Biochemist: The target is a histidine kinase from Actinomycetota, possibly just one domain: MLTDRGLDAAVSGLAERCPVPVAVDIDVDPRPPGAIETAAYYVVAESLTNVGKHAGARSAAVEIHRDGPQLSIEVRDDGHGGASRTPGSGLEGLAQRVEALDGSLTIASPPGGPTIVRAELPCAS

The starting nanobody, numbered sequentially along its chain, is: QVQLVESGGGLVQAGGSLRLSCAASGSIFRKYSTGWYRQAPGKQRELVAAIFSRGLTMYADSVKGRFTLSRDNAKNTVYLQMNSLKPEDTAVYYCNVSARDIYWGQGTQVTVSS

Predicted structure:
């Protein structure tokens, strides 16, 4: 789905599988390079998996857009927080992949929530 | 270094309306998501509404259809229009901005009397 139909279709599919409602807004024209597109997909996939597993959340939202030479990804849920980049976690492995592409991944997840996963990926190459 | 100032809270009768404002200093609201949370005495802080940098919104189920979140990027301000207020909406309302960390305002009290 990702290779054939891009991020919009792929992320919408992830949102449909999430056990809570997920609002989606994706504006990524022109289409990102394949490695960047794949990294963005996995940021959303891992983040929404965490919503489903660790939740207390009743809803989530995903926004992906180009901001000049960067692709910006944000996933937010309304759960009770406490997520982090722990060693061996899917988010830590994903942060390493994002950072290998000269991007950044941050998580803000105070006790009581919200949880916000934000990634920035270069798109100008 | 982001400072947030909430205003517009107060006392209102059930069924009434209030408009909360959250003005930011030192940053560009356009780039970051913002939102409103509330905390009633003895309860945990909960989402009311959030708006992403491109305008995607989230609302708590308890406020959908009654509250509207909007943003004025020229004024670095986010607004929460609260209509059809109920006593259970009584809380301190906090604005936030979500950058690398979440920055919170000091809160504004909303009290809805029956």
């Amino acid at each position: 789905m990702l290779t054939d139909r891009g991020l919009d279709a792929a992320v919408s599919g992830l949102a449909e599988r999430c056990p809570v409602p997920v609002a989606v807004d994706i504006d990524v024209d022109p289409r990102p390079p394949g490695a960047i597109e794949t990294a963005a997909y996995y940021v959303v996939a891992e983040s929404l998996t965490n919503v489903g597993k660790h939740a207390g959340a009743r809803s989530a939202a995903v926004e992906i857009h180009r901001d000049g030479p960067q692709l910006s990804i944000e996933v937010r849920d309304d759960g009770h927080g406490g997520a982090s980049r722990t060693p061996g976690s899917g988010l830590e492995g994903l942060a390493q992949r994002v950072e290998a592409l000269d991007g950044s991944l941050t998580i803000a997840s105070p006790p009581g929530g919200p949880t916000i996963v934000r990634a920035e990926l270069p798109c100008a190459s | 270094q982001v400072q947030l100032v909430e205003s517009g809270g107060g006392l209102v009768q059930a069924g009434g309306s209030l408009r909360l404002s959250c003005a930011a200093s030192g940053s560009i609201f356009r780039k970051y998501s913002t939102g409103w949370y509330r905390q009633a005495p003895g309860k945990q802080r909960e989402l009311v509404a959030a708006i992403f940098s491109r305008g995607l919104t989230m609302y708590a189920d308890s406020v959908k259809g009654r509250f509207t979140l909007s943003r004025d990027n020229a004024k670095n301000t986010v607004y929460l229009q609260m209509n059809s207020l109920k006593p259970e909406d009584t809380a301190v309302y906090y604005c936030n901005v979500s950058a690398r960390d979440i920055y919170w305002g000091q809160g504004t009290q909303v009290t809805v009397s029956s």

Every structure and binding outcome here is computed rather than measured.

Which way does binding move with the binder mutations K31R/N96Y/S98Q?

Structural biologist: Predicted binding deteriorates sharply. The binder's S98 originally hydrogen-bonds to target R76, while its N96 and K31 only graze the target. The variant has no reliable pose. Larger side chains may crowd R76, but no single mutation can be blamed.

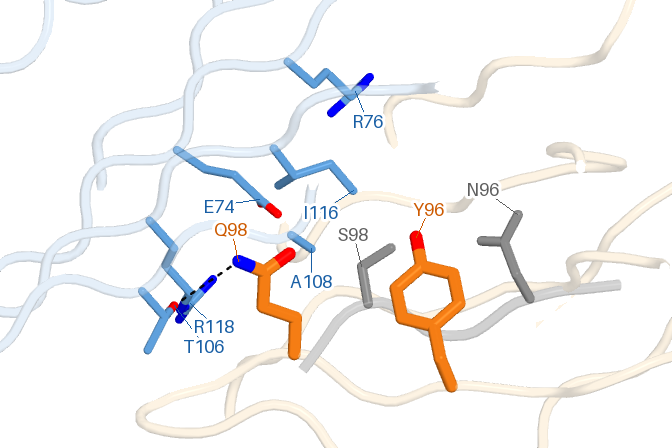
S98Q/N96Y near target E74, R76 and I116, with old side chains gray, new ones orange and target residues blue. These views use one predicted model apiece and draw its polar contacts as dashes; the description keeps to bonds found in a majority of the models.

Biochemist: What does G55I/L56K do to binding?

Structural biologist: It impairs predicted binding, and the nanobody cannot be placed with confidence. In CDR2, L56 normally rests against target A23 and D25, with G55 near target E63. The loop may need glycine's flexibility, leucine's packing, or both.

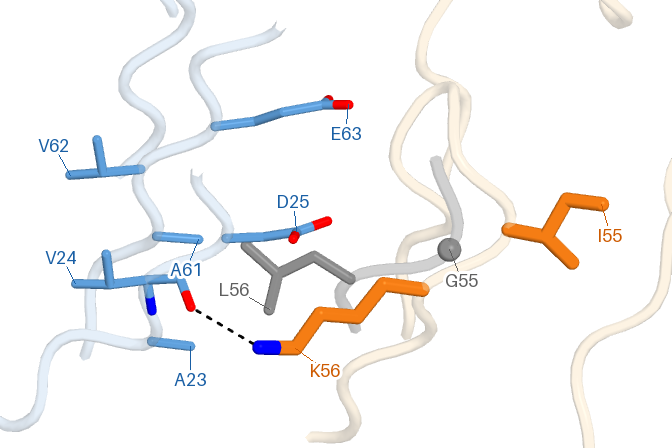
G55I/L56K near target A23, D25 and E63.

Biochemist: Is S33A harmful or helpful?

Structural biologist: Harmful, according to the prediction. S33 in CDR1 hydrogen-bonds to target E74 and R76, whereas alanine lacks the hydroxyl and hardly reaches them. A new salt bridge from binder K31 to target D67 apparently fails to compensate.

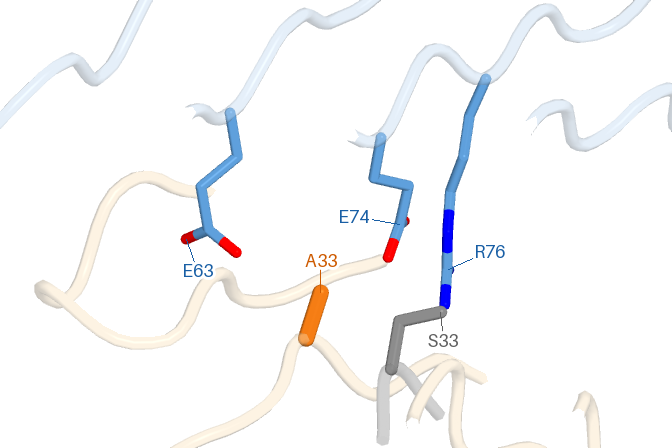
S33A near target E63, E74 and R76.

Biochemist: Does binding get worse or better with F52L/I102V?

Structural biologist: Better, in the prediction, making this the running best. Leucine in CDR2 covers the same target residues as phenylalanine: A61, E63, E74 and R76. Valine in CDR3 keeps only target P110 from isoleucine's broader patch. Binder S53 gains hydrogen bonds to target E74, and binder R54 a salt bridge to target D67, although S98 loses its bond to target R76. CDR2 may settle in more closely, but the credit cannot be divided.

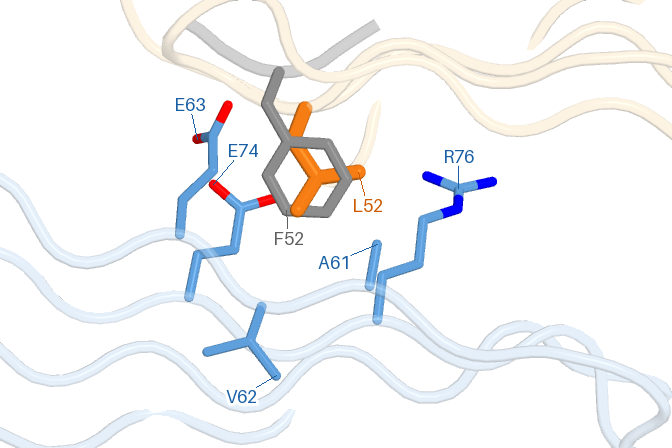
F52L near target A61, E63, E74 and R76.

Biochemist: How does binding change with T34D/L52N/A99W?

Structural biologist: It is predicted to deteriorate greatly, with no dependable pose. The binder's T34 and A99 make little contact, so losing L52's nonpolar packing is a plausible cause, though the added charge or bulk could also matter.

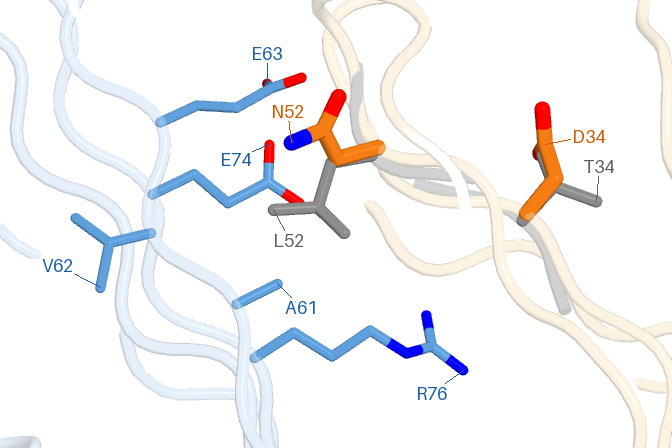
T34D/L52N laid onto the earlier pose, near target A61, E63, E74 and R76.

Biochemist: What is the effect of G35Y/L52T?

Structural biologist: It weakens modelled binding. The nanobody adopts a different pose, with tyrosine in CDR1 taking over target A61, E63 and R76 from leucine and hydrogen-bonding to E63. The threonine ends up against target D25. This arrangement seems a poorer substitute.

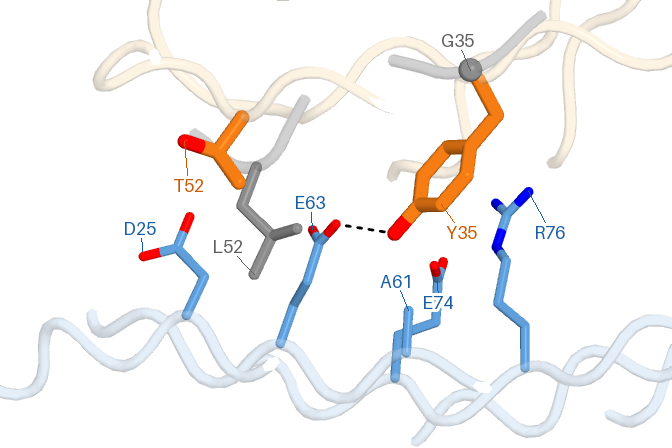
G35Y/L52T near target D25, A61, E63 and R76, with the old binder laid onto the new pose.

Biochemist: Does G55R/L56Y/S98Y hurt or help?

Structural biologist: It hurts predicted binding badly. In the running best, binder G55 and L56 form backbone hydrogen bonds with target E63, L56 lies across the target's strands, and binder S98 touches target I116. Bulkier residues may not fit, but there is no trustworthy pose to check.

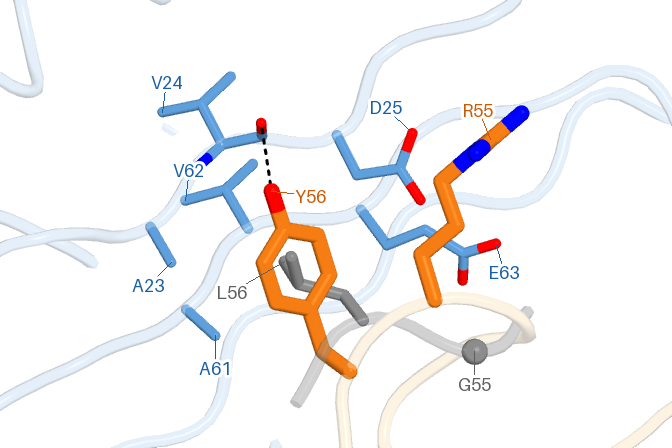
G55R/L56Y near target A23, V24, D25 and E63.

Biochemist: Is binding worse or better with T34S?

Structural biologist: Most likely neither, going by the prediction, so threonine stays. Either CDR1 residue only brushes target R76, though the variant loses the hydrogen bond between binder S33 and target E74.

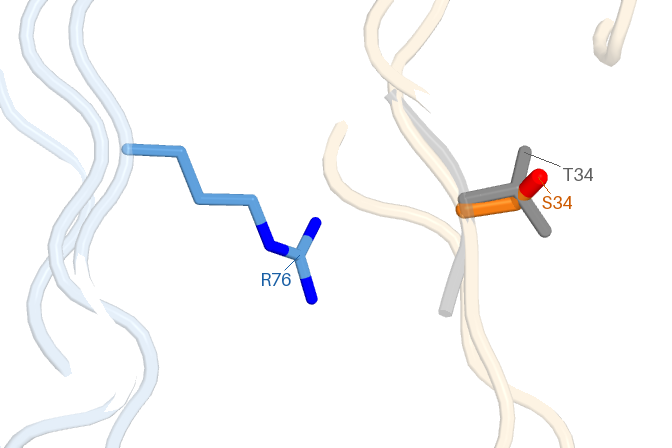
T34S near target R76.

Biochemist: In which direction does R54N/R100F take binding?

Structural biologist: Steeply downward, as computed, and no convincing pose emerges. Binder R54 packs against target E63 and H65 and pairs with target D67, whereas binder R100 is peripheral. Asparagine lacks arginine's reach and charge, which may explain the drop, though phenylalanine could contribute.

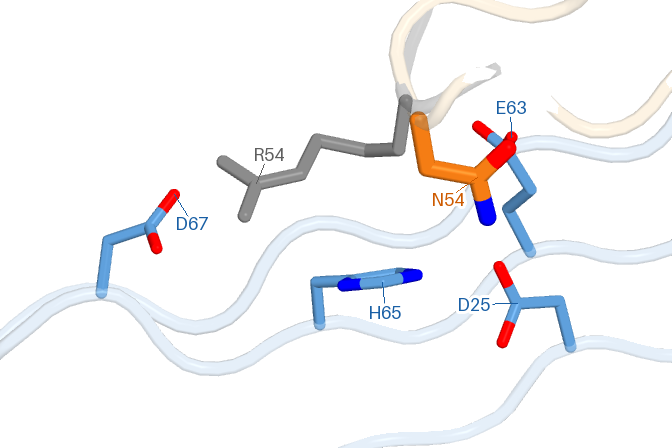
R54N laid onto the earlier pose, near target E63, H65 and D67.

Biochemist: What does R100D do?

Structural biologist: It leaves predicted binding about the same and is not kept. This CDR3 arginine only skims target I107 and A108, and aspartate makes no lasting contact. Tolerance of a charge reversal suggests that the side chain contributes little.

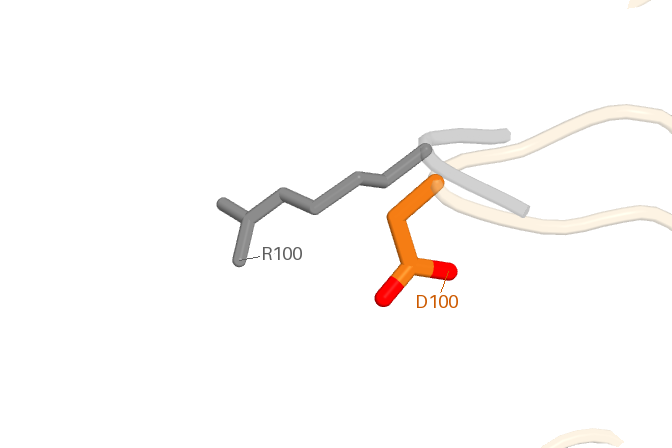
R100D, with no target residue close enough to draw.

Biochemist: Is S53A/A99V/R100E harmful or helpful?

Structural biologist: Helpful, the prediction suggests, and all three join the running best. Alanine gives up serine's side-chain bond to target E74 but keeps the backbone bonds to target E63 and E74. Valine gains a backbone hydrogen bond with target R118, while glutamate stays at the fringe. Elsewhere, binder V102 reaches target P114, and binder R54 loses its salt bridge. Which mutation drives the gain is unresolved.

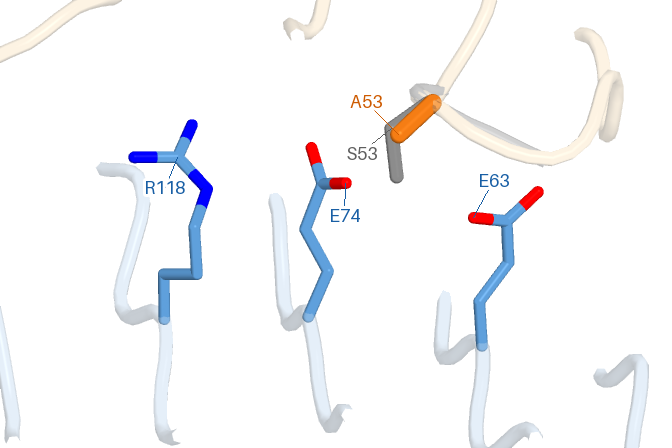
S53A near target E63, E74 and R118.

Biochemist: Does G35S/L52G make binding worse or better?

Structural biologist: Far worse, by prediction. Glycine has no side chain to replace leucine's packing, and the serine scarcely meets target P114. The pose shifts, and target R76 loses its hydrogen bond to binder S33 and its packing against binder A50. Leucine may help hold that cluster together.

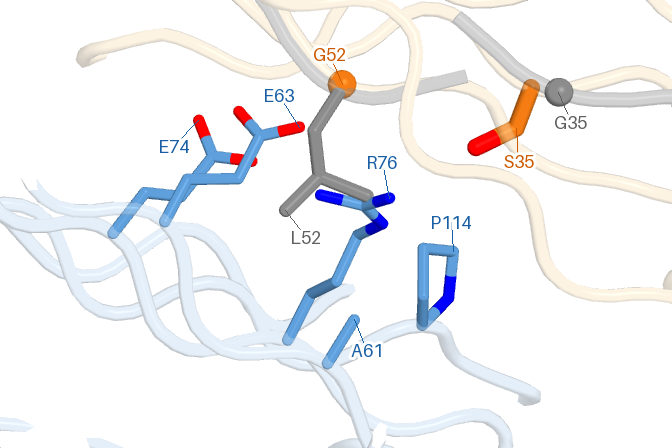
G35S/L52G near target E63, E74, R76 and P114.

Biochemist: Which way does binding go with S33N/L52D/L56F?

Structural biologist: Expected binding falls a long way, and the pose becomes uncertain. All three mutations replace residues with substantial contacts. Aspartate would put negative charge beside target E63 and E74, so repulsion is one possible cause.

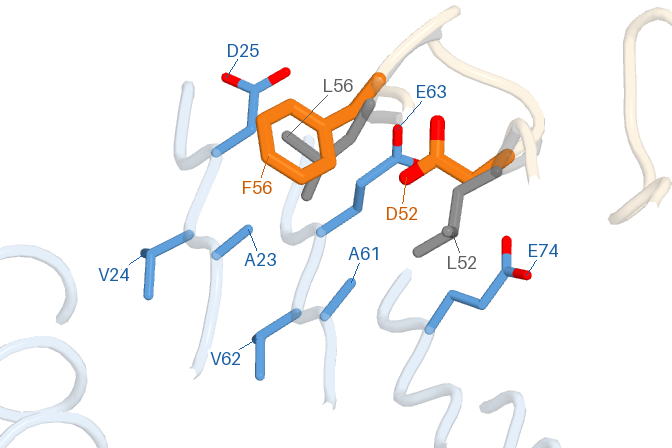
L52D/L56F laid onto the earlier pose, near target D25, A61, E63 and E74.

Biochemist: How does S33Y affect binding?

Structural biologist: It severely impairs computed binding. Tyrosine still hydrogen-bonds to target R76, but no longer to target E74. Binder A50 and L52 both lose their packing against R76, and L52 also leaves E74, suggesting that the ring displaces its neighbours.

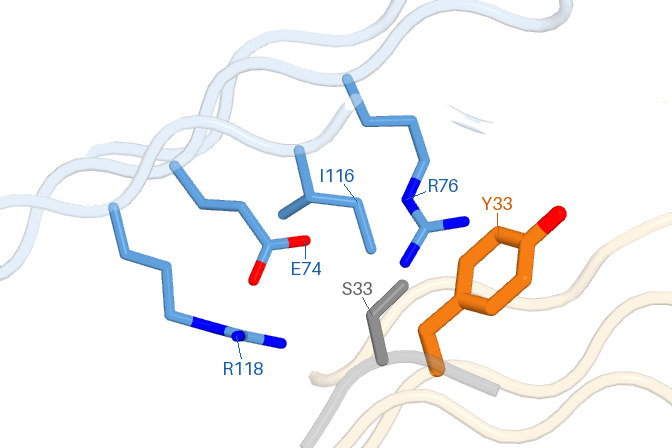
S33Y near target E74, R76, I116 and R118.

Biochemist: Does L52V/V102I hurt or help?

Structural biologist: It is predicted to hurt a great deal. The shorter valine retains only target E63 from leucine's patch. Isoleucine regains target A108 and I116, so the lost CDR2 packing looks the likelier cause, although the mutations are not separated.

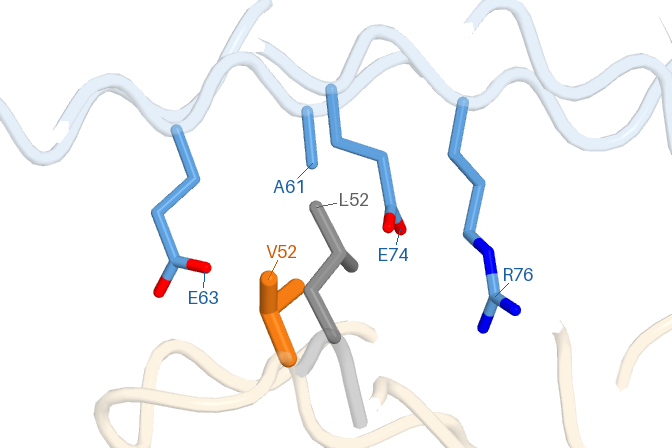
L52V near target A61, E63, E74 and R76.

Biochemist: On the current running best, is binding worse or better with T34S?

Structural biologist: Far better, as modelled, and this becomes the running best. Serine itself still only grazes target R76. Elsewhere, binder N96 gains a hydrogen bond to R76, and binder R54 recovers its salt bridge to target D67. Against that, binder S98 and V99 lose contacts, and binder R30 approaches the like-charged target R118. The contacts do not readily explain so large a gain. Since T34S is neutral in the earlier design, its effect seems to depend on the surrounding sequence.

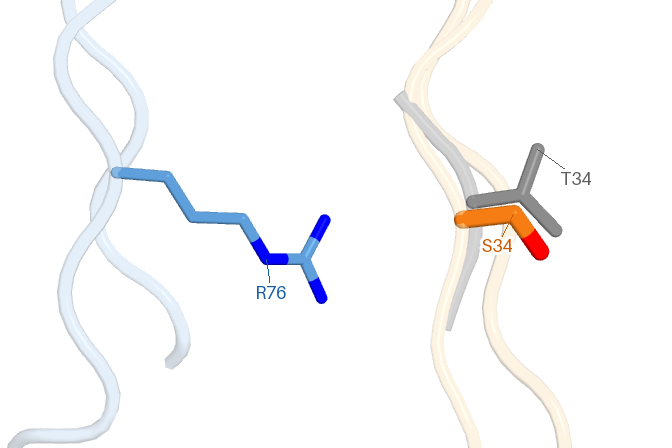
T34S beside target R76.

Biochemist: How does binding move with A53R/N96R?

Structural biologist: It deteriorates strongly in the prediction, leaving no credible pose. Binder A53 has a backbone bond to target E74, and binder N96 bonds to target R76. Arginines could crowd both sites, and the one at 96 might repel R76.

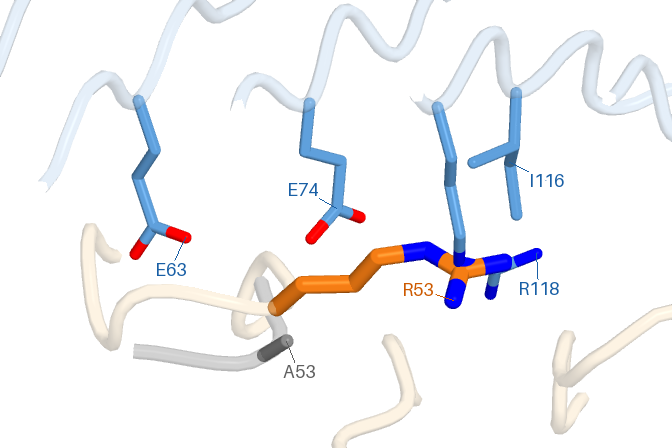
A53R laid onto the earlier pose, near target E63, E74 and R118.

Biochemist: What does A53N do to binding?

Structural biologist: It impairs predicted binding. Asparagine keeps the backbone bond to target E74 and adds one to target E63. Target R118 loses its bond to binder E100 and gains bonds to binder S33 and V99. These contacts offer no clear reason for the decline.

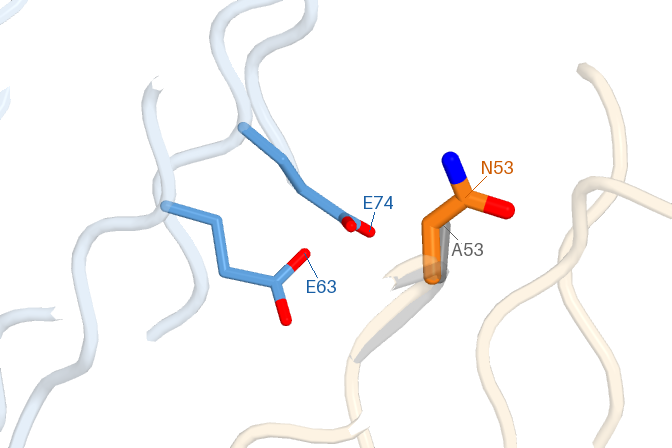
A53N near target E63 and E74.

Biochemist: Is S33T harmful or helpful?

Structural biologist: Harmful, the prediction indicates. Threonine preserves the hydrogen bonds to target E74 and R76 and adds packing against target E74 and I116. Its methyl group might strain a tight site, but the contacts alone do not explain the loss.

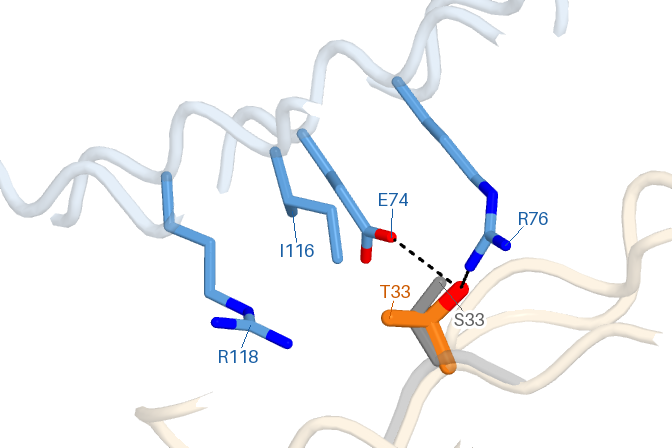
S33T near target E74, R76, I116 and R118.

Biochemist: Which design comes out best overall?

Structural biologist: The one carrying T34S/F52L/S53A/A99V/R100E/I102V, predicted to bind far better than the starting nanobody. Its sequence is: QVQLVESGGGLVQAGGSLRLSCAASGSIFRKYSSGWYRQAPGKQRELVAAILARGLTMYADSVKGRFTLSRDNAKNTVYLQMNSLKPEDTAVYYCNVSVEDVYWGQGTQVTVSS

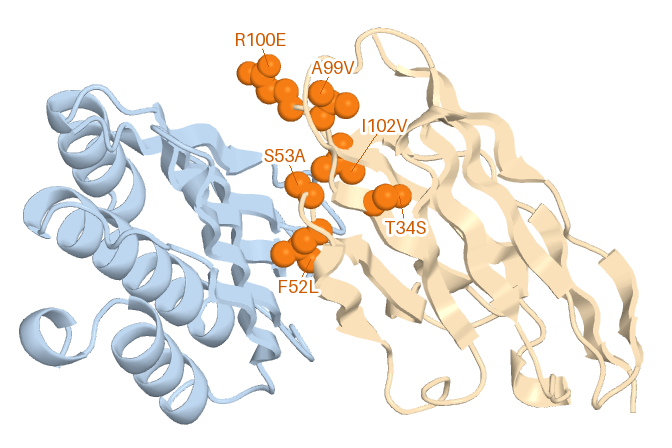
The final complex, with the target pale blue, the binder pale orange and side chains that differ from the start as orange spheres.

Biochemist: What does this target want from a binder?

Structural biologist: The predictions favor a close fit over the target's strands around E63, E74 and R76. The clearest preference is serine at binder position 33, whose small, polar side chain bonds to E74 and R76. Alanine, threonine and tyrosine each do worse.

In CDR2, they favor leucine at 52 for packing, a small alanine at 53, and arginine at 54 to reach target D67. Binder G55 and L56 add backbone bonds to target E63, with L56 and the unchanged M58 packing across the strands. Most of this evidence comes from combined mutations, so it is less certain.

In CDR3, the favored design has N96 bonding to target R76, S98 and the E100 backbone engaging target R118, and nonpolar V102 against target P110 and P114. Serine at binder position 34 helps once S53A/A99V/R100E is present, despite minimal contact.

The predictions disfavor designs that shorten the binder's L52 or make it polar, remove R54, or add bulk at 35, 53, 55, 56, 96 or 98, and extra contacts alone are no guarantee of better predicted binding.